# Editing a nanobody against a probable nicotinate-nucleotide adenylyltransferase

The target is a probable nicotinate-nucleotide adenylyltransferase from Pseudomonadota: MKIGILGGTFDPPHIGHLNISLEAIKKFQLNKVIWLITKKNPLKKKNSMDDVFHRIKLCNEFVKKNKNIIKIQYTEEKTGSNFLFDNIGYIIKKSVNHNYYFIMGADSFVKFNQWKKYNEILNKLSIIVINRPEFSIKSLNSIAAKKLEKYKSLNLVSKDKQHRWYFLSTKGMNVSSSKIKKTVNAN

The starting nanobody, numbered sequentially rather than by an antibody scheme: EVQLLESGGGEVQPGGSLRLSCAASGFTFSNSNMSWYRQAPGKQREWVSIILLLDITFYAESVKGRFTISRDNAKNTLYLQMSSLRAEDTAVYYCAVIPPGTPAPLPNLKVDYWGQGTLVTVKP

Every structure and binding outcome here is computed, not measured.

## L52V and I56Q

With L52V and I56Q on the binder, predicted binding falls, so the start remains the working design. In CDR2, Leu52 rests against the target's Ile15, Leu18 and Leu22, and Ile56 against its Leu22 and Asn66. The variant cannot be placed reliably. Shortening one side chain and making the other polar may leave this hydrophobic patch poorly covered.

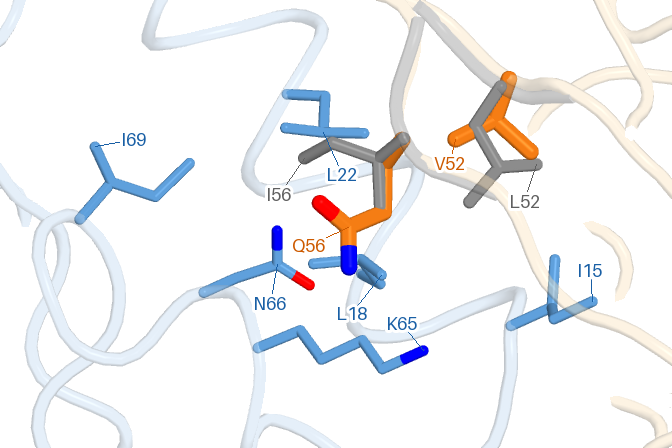
L52V and I56Q laid onto the earlier pose near target Ile15, Leu18, Leu22 and Asn66, with old side chains gray, new ones orange and target residues blue. In every panel, a dashed line is a polar contact in that particular model; only those that persist from model to model count as bonds in the text.

## I56L and F58Y

Carrying I56L and F58Y, the modelled complex appears less stable than the working design, and both edits are dropped. Phe58 in CDR2 lies against the target's Leu18 and Phe62, where an added hydroxyl could be unwelcome. With no dependable pose and position 56 also reshaped, the cause stays open.

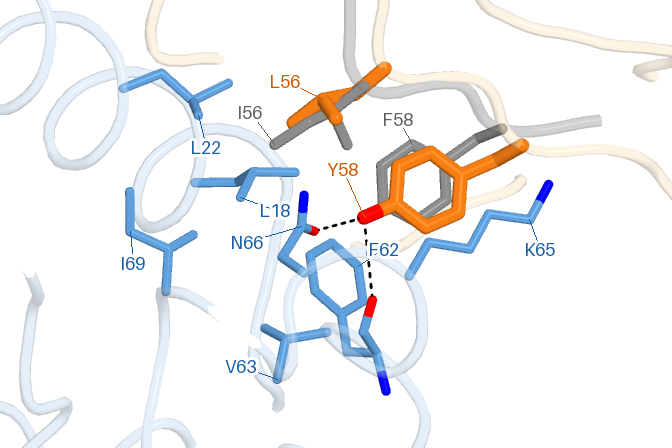
I56L and F58Y near target Leu18, Leu22, Phe62 and Asn66.

## S30W and A104T

The S30W and A104T variant is predicted to be a weaker binder than the working design and is set aside. Ser30 in CDR1 makes a backbone hydrogen bond to the target's Lys26, while Ala104 in CDR3 only grazes its His14. Either larger side chain might crowd the interface, but the new pose is too uncertain to tell.

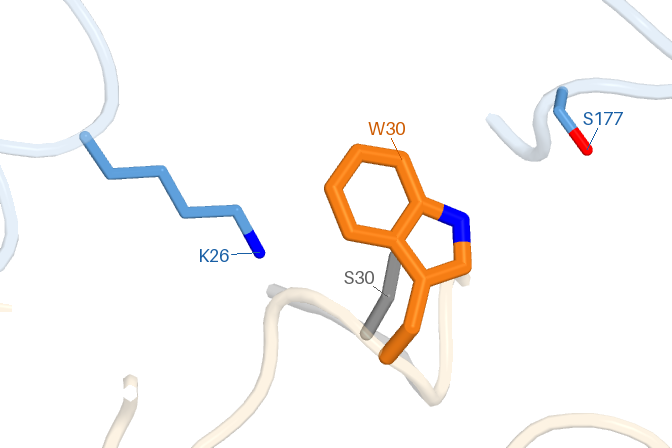
S30W near target Lys26 and Ser177.

## L53Y

L53Y lowers predicted binding, leaving the working design unchanged. Leu53 in CDR2 sits against the target's helical Leu22 and Glu23. No trustworthy pose emerges for tyrosine, whose longer, rigid ring may fit this surface poorly.

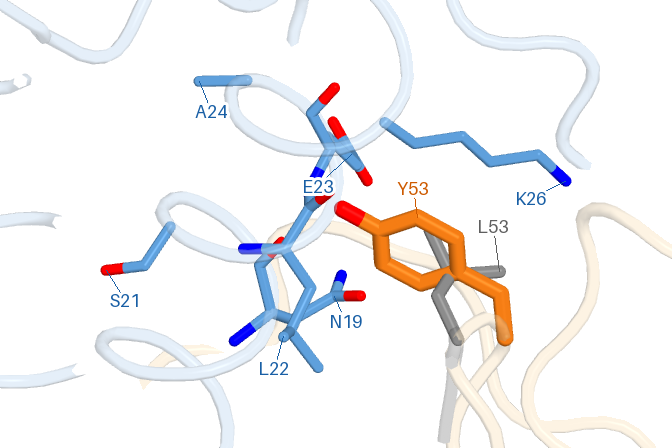
L53Y laid onto the earlier pose near target Asn19, Leu22, Glu23 and Lys26.

## T28W

With T28W, the computed complex appears about as stable as the working design, and the edit is not kept. Thr28 in CDR1 has no consistent partner, whereas tryptophan reaches the target's Asn174 and Val175, and the pose shifts. Added contact need not bring a net gain, and the contacts do not show why it brings none here.

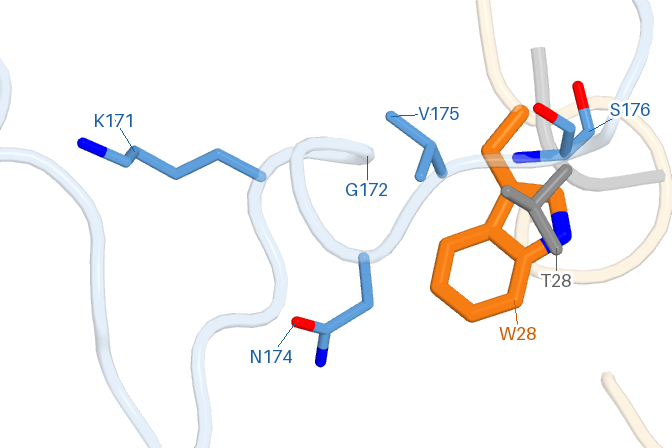
T28W near target Gly172, Asn174 and Val175.

## I56L

The I56L variant is expected to bind more weakly than the working design and is discarded. The fit of binder Ile56 against the target's Leu22 and Asn66 gives way to an uncertain pose. Leucine matches isoleucine in size and is similarly hydrophobic, but branches farther from the backbone, which suggests that shape matters here.

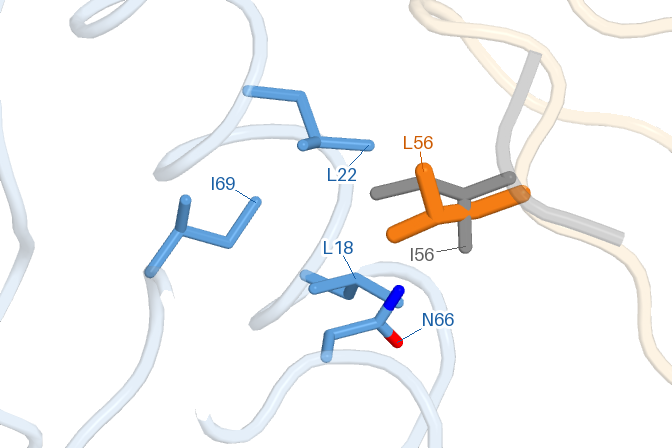
I56L near target Leu18, Leu22, Asn66 and Ile69.

## I56N and F58V

Together, I56N and F58V take predicted binding below that of the working design, which stands. The variant has no well-defined placement. Asparagine would bring a polar amide toward the target's Leu22, and valine removes the ring that meets its Leu18 and Phe62. Either could cost hydrophobic packing.

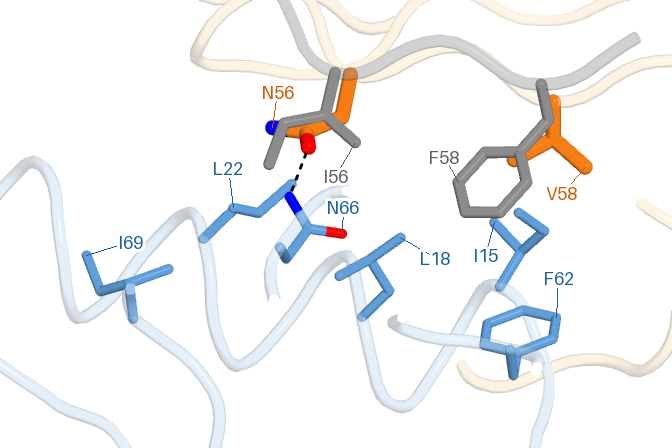
I56N and F58V near target Leu18, Leu22, Phe62 and Asn66.

## Y113Q

Carrying Y113Q, the complex is predicted to be about as stable as the working design, which keeps its tyrosine. Tyr113 in CDR3 only brushes the target's Met173 and Val175, so there may be little to lose. That reading is tentative, because the variant's pose is unreliable.

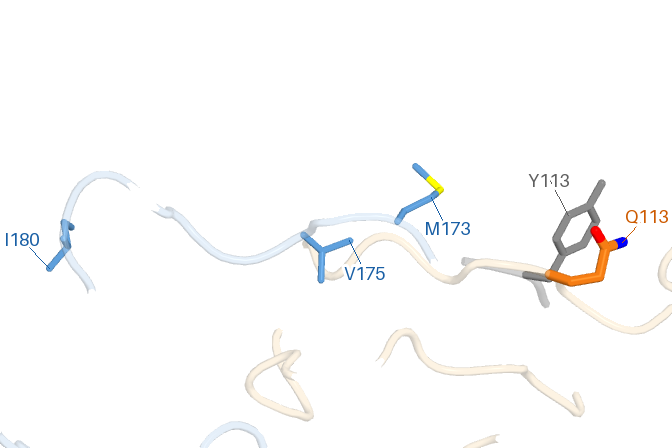
Y113Q near target Met173, Val175 and Ile180.

## L52I and L54F

The L52I and L54F variant is much like the working design in predicted binding and is not adopted. In CDR2, Ile52 retains leucine's contacts with the target's Ile15, Leu18 and Leu22, while Phe54 keeps target Leu22 and adds Ile25. Hydrogen bonds from binder Ser30 to target Lys26 and from binder Asn33 to target Asn19 disappear, perhaps offsetting the added packing.

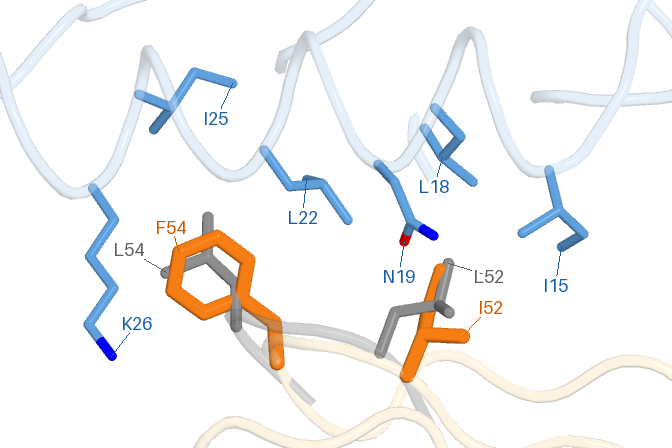
L52I and L54F near target Ile15, Leu18, Leu22 and Ile25.

## I56E and D112S

With I56E and D112S, computed binding drops relative to the working design, and neither edit is kept. Glutamate would put a charge where binder Ile56 meets the target's hydrophobic Leu22. Asp112 in CDR3 merely skims the target's Met173 and Asn174, making I56E the likelier cause, though the edits are not separated and the new pose is unresolved.

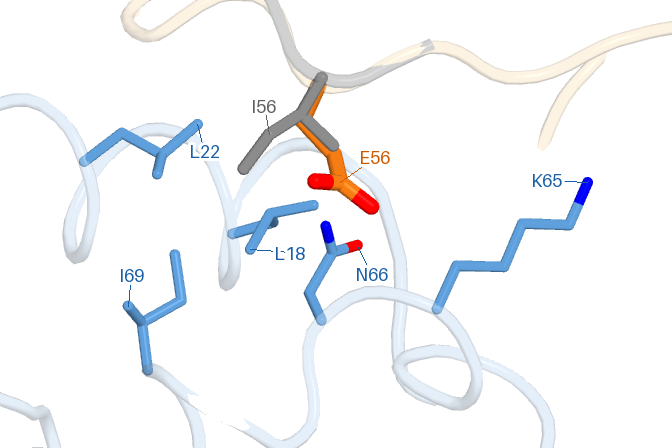
I56E laid onto the earlier pose near target Leu18, Leu22, Lys65 and Asn66.

## G101R and P103S

Carrying G101R and P103S in CDR3, the modelled complex appears more stable, and this variant becomes the working design. Binder Gly101 offers a backbone hydrogen bond to the target's Arg132. In a shifted pose, Arg101 instead forms a salt bridge with the target's Glu23, leans on its Ile130 and hydrogen-bonds to the backbone of its Asn131.

Binder Pro103 has a backbone hydrogen bond to target His14, whereas Ser103 makes only glancing contact with the target's His14, Gly16 and Arg132. The new charge pairing plausibly helps, but the gain belongs to the edits jointly.

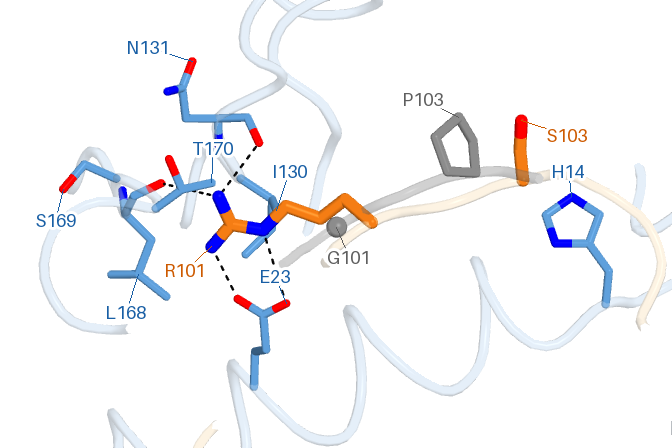
G101R and P103S near target His14, Glu23, Ile130 and Asn131.

## P100R

The P100R variant is predicted to be a stronger binder than the working design and replaces it. Pro100 in CDR3 rests on the target's Thr170. Arg100 lies along the target's Glu23, forms a salt bridge with it and makes a backbone hydrogen bond to its Asn19. The pose moves again, and binder Phe58 loses a contact with target Ile15. A long, positive side chain beside the acidic glutamate seems to outweigh that loss.

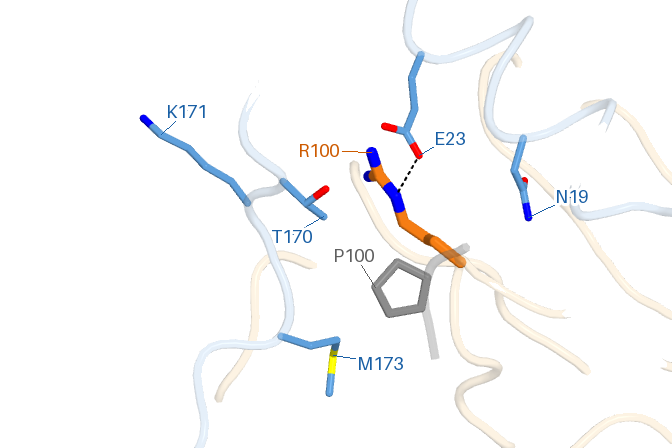
P100R near target Asn19, Glu23 and Thr170.

## R100H and A104H

R100H and A104H reduce predicted binding, so the working design keeps Arg100 and Ala104. His100 preserves the backbone hydrogen bond to the target's Asn19 and touches its Glu23 and Met173, but the salt bridge to Glu23 becomes a hydrogen bond. His104 loses alanine's faint contact with target His14, while binder Ile50 gains contact with target Ile15. Histidine is mostly uncharged at neutral pH, which could explain the decline, although A104H may contribute.

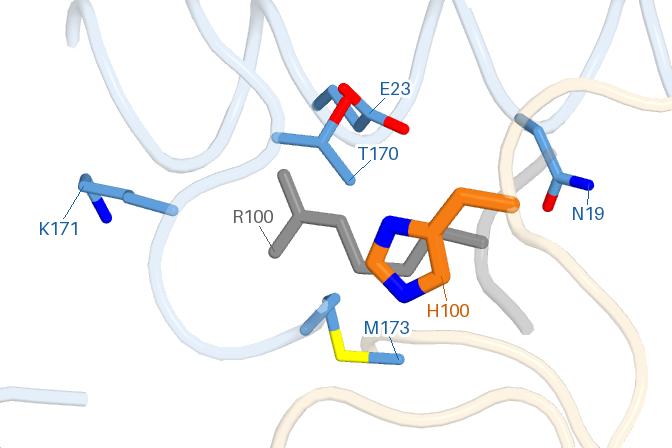
R100H near target Asn19, Glu23 and Met173.

## N31E and I56V

With N31E and I56V, the computed complex appears more stable than the working design, and both edits are carried forward. In CDR1, Glu31 turns asparagine's hydrogen bond to the target's Lys26 into a salt bridge. Val56 keeps isoleucine's contacts with the target's Leu22 and Asn66, while binder Tyr113 loses its packing against target Met173.

Unlike glutamine, leucine, asparagine and glutamate, valine shares isoleucine's branch at the beta carbon, which may be why it fits. Whether it helps or is simply tolerated alongside N31E is unknown.

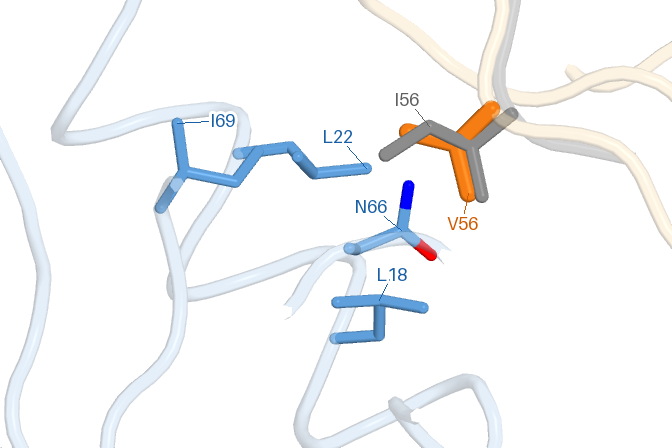
I56V near target Leu18, Leu22, Asn66 and Ile69.

## F58L

The F58L variant is predicted to bind more weakly than the working design, so Phe58 stays. Leucine still meets the target's Leu18 and Phe62 and adds its Ile15. Binder Ile50 also gains contact with Ile15, and binder Arg101 hydrogen-bonds to the backbone of target Ser169, but binder Ser103 loses its packing against target His14. These contacts do not readily explain the decline, though a flat aromatic ring may fill the site better.

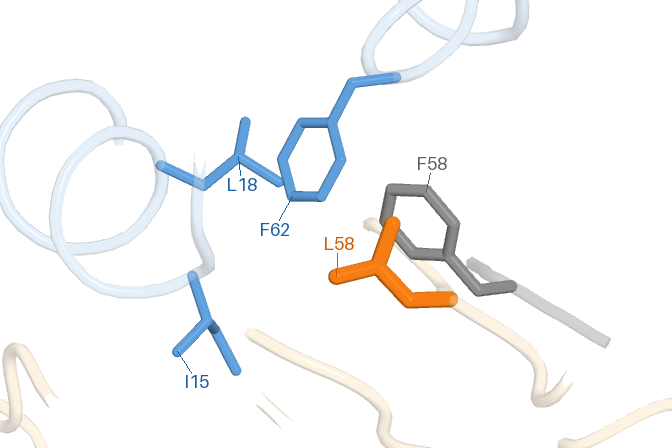
F58L near target Ile15, Leu18 and Phe62.

## The design with N31E, I56V, P100R, G101R and P103S

The best design of the series carries these five edits: EVQLLESGGGEVQPGGSLRLSCAASGFTFSESNMSWYRQAPGKQREWVSIILLLDVTFYAESVKGRFTISRDNAKNTLYLQMSSLRAEDTAVYYCAVIPRRTSAPLPNLKVDYWGQGTLVTVKP

Its predicted binding is far better than that of the start, and its interface is modelled with moderate confidence.

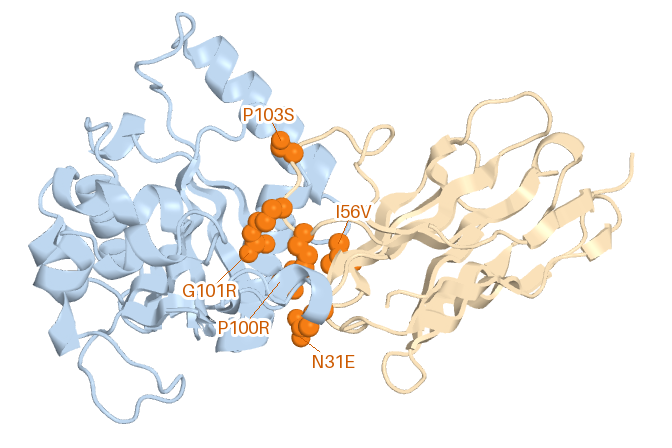
The whole final complex, with the target pale blue, the binder pale orange and the side chains that differ from the start as orange spheres.

## What this target wants from a binder

The predictions favor close hydrophobic packing on the target's helices. Binder Leu52, Leu53, Leu54, Val56 and Phe58 together cover the target's Ile15, Leu18, Leu22, Ile25 and Phe62. From CDR3, Thr102, Leu106 and Leu109 gather around target Ile15, Thr102 hydrogen-bonds backbone to backbone with target Gly16, and Ser103 meets target His14. Position 56 does best with beta-branched isoleucine or valine, position 58 with phenylalanine, and position 53 with leucine rather than tyrosine.

Beside this patch, the predictions favor complementary charges: arginines at binder positions 100 and 101 facing the target's Glu23, and glutamate at 31 facing its Lys26. The evidence is firmest for Arg100, the only one introduced alone.

They argue against leucine at binder position 56 or 58 and, less directly, against polar or charged side chains at 56 and histidine at 100. Extra bulk at position 28 adds contact without a predicted benefit.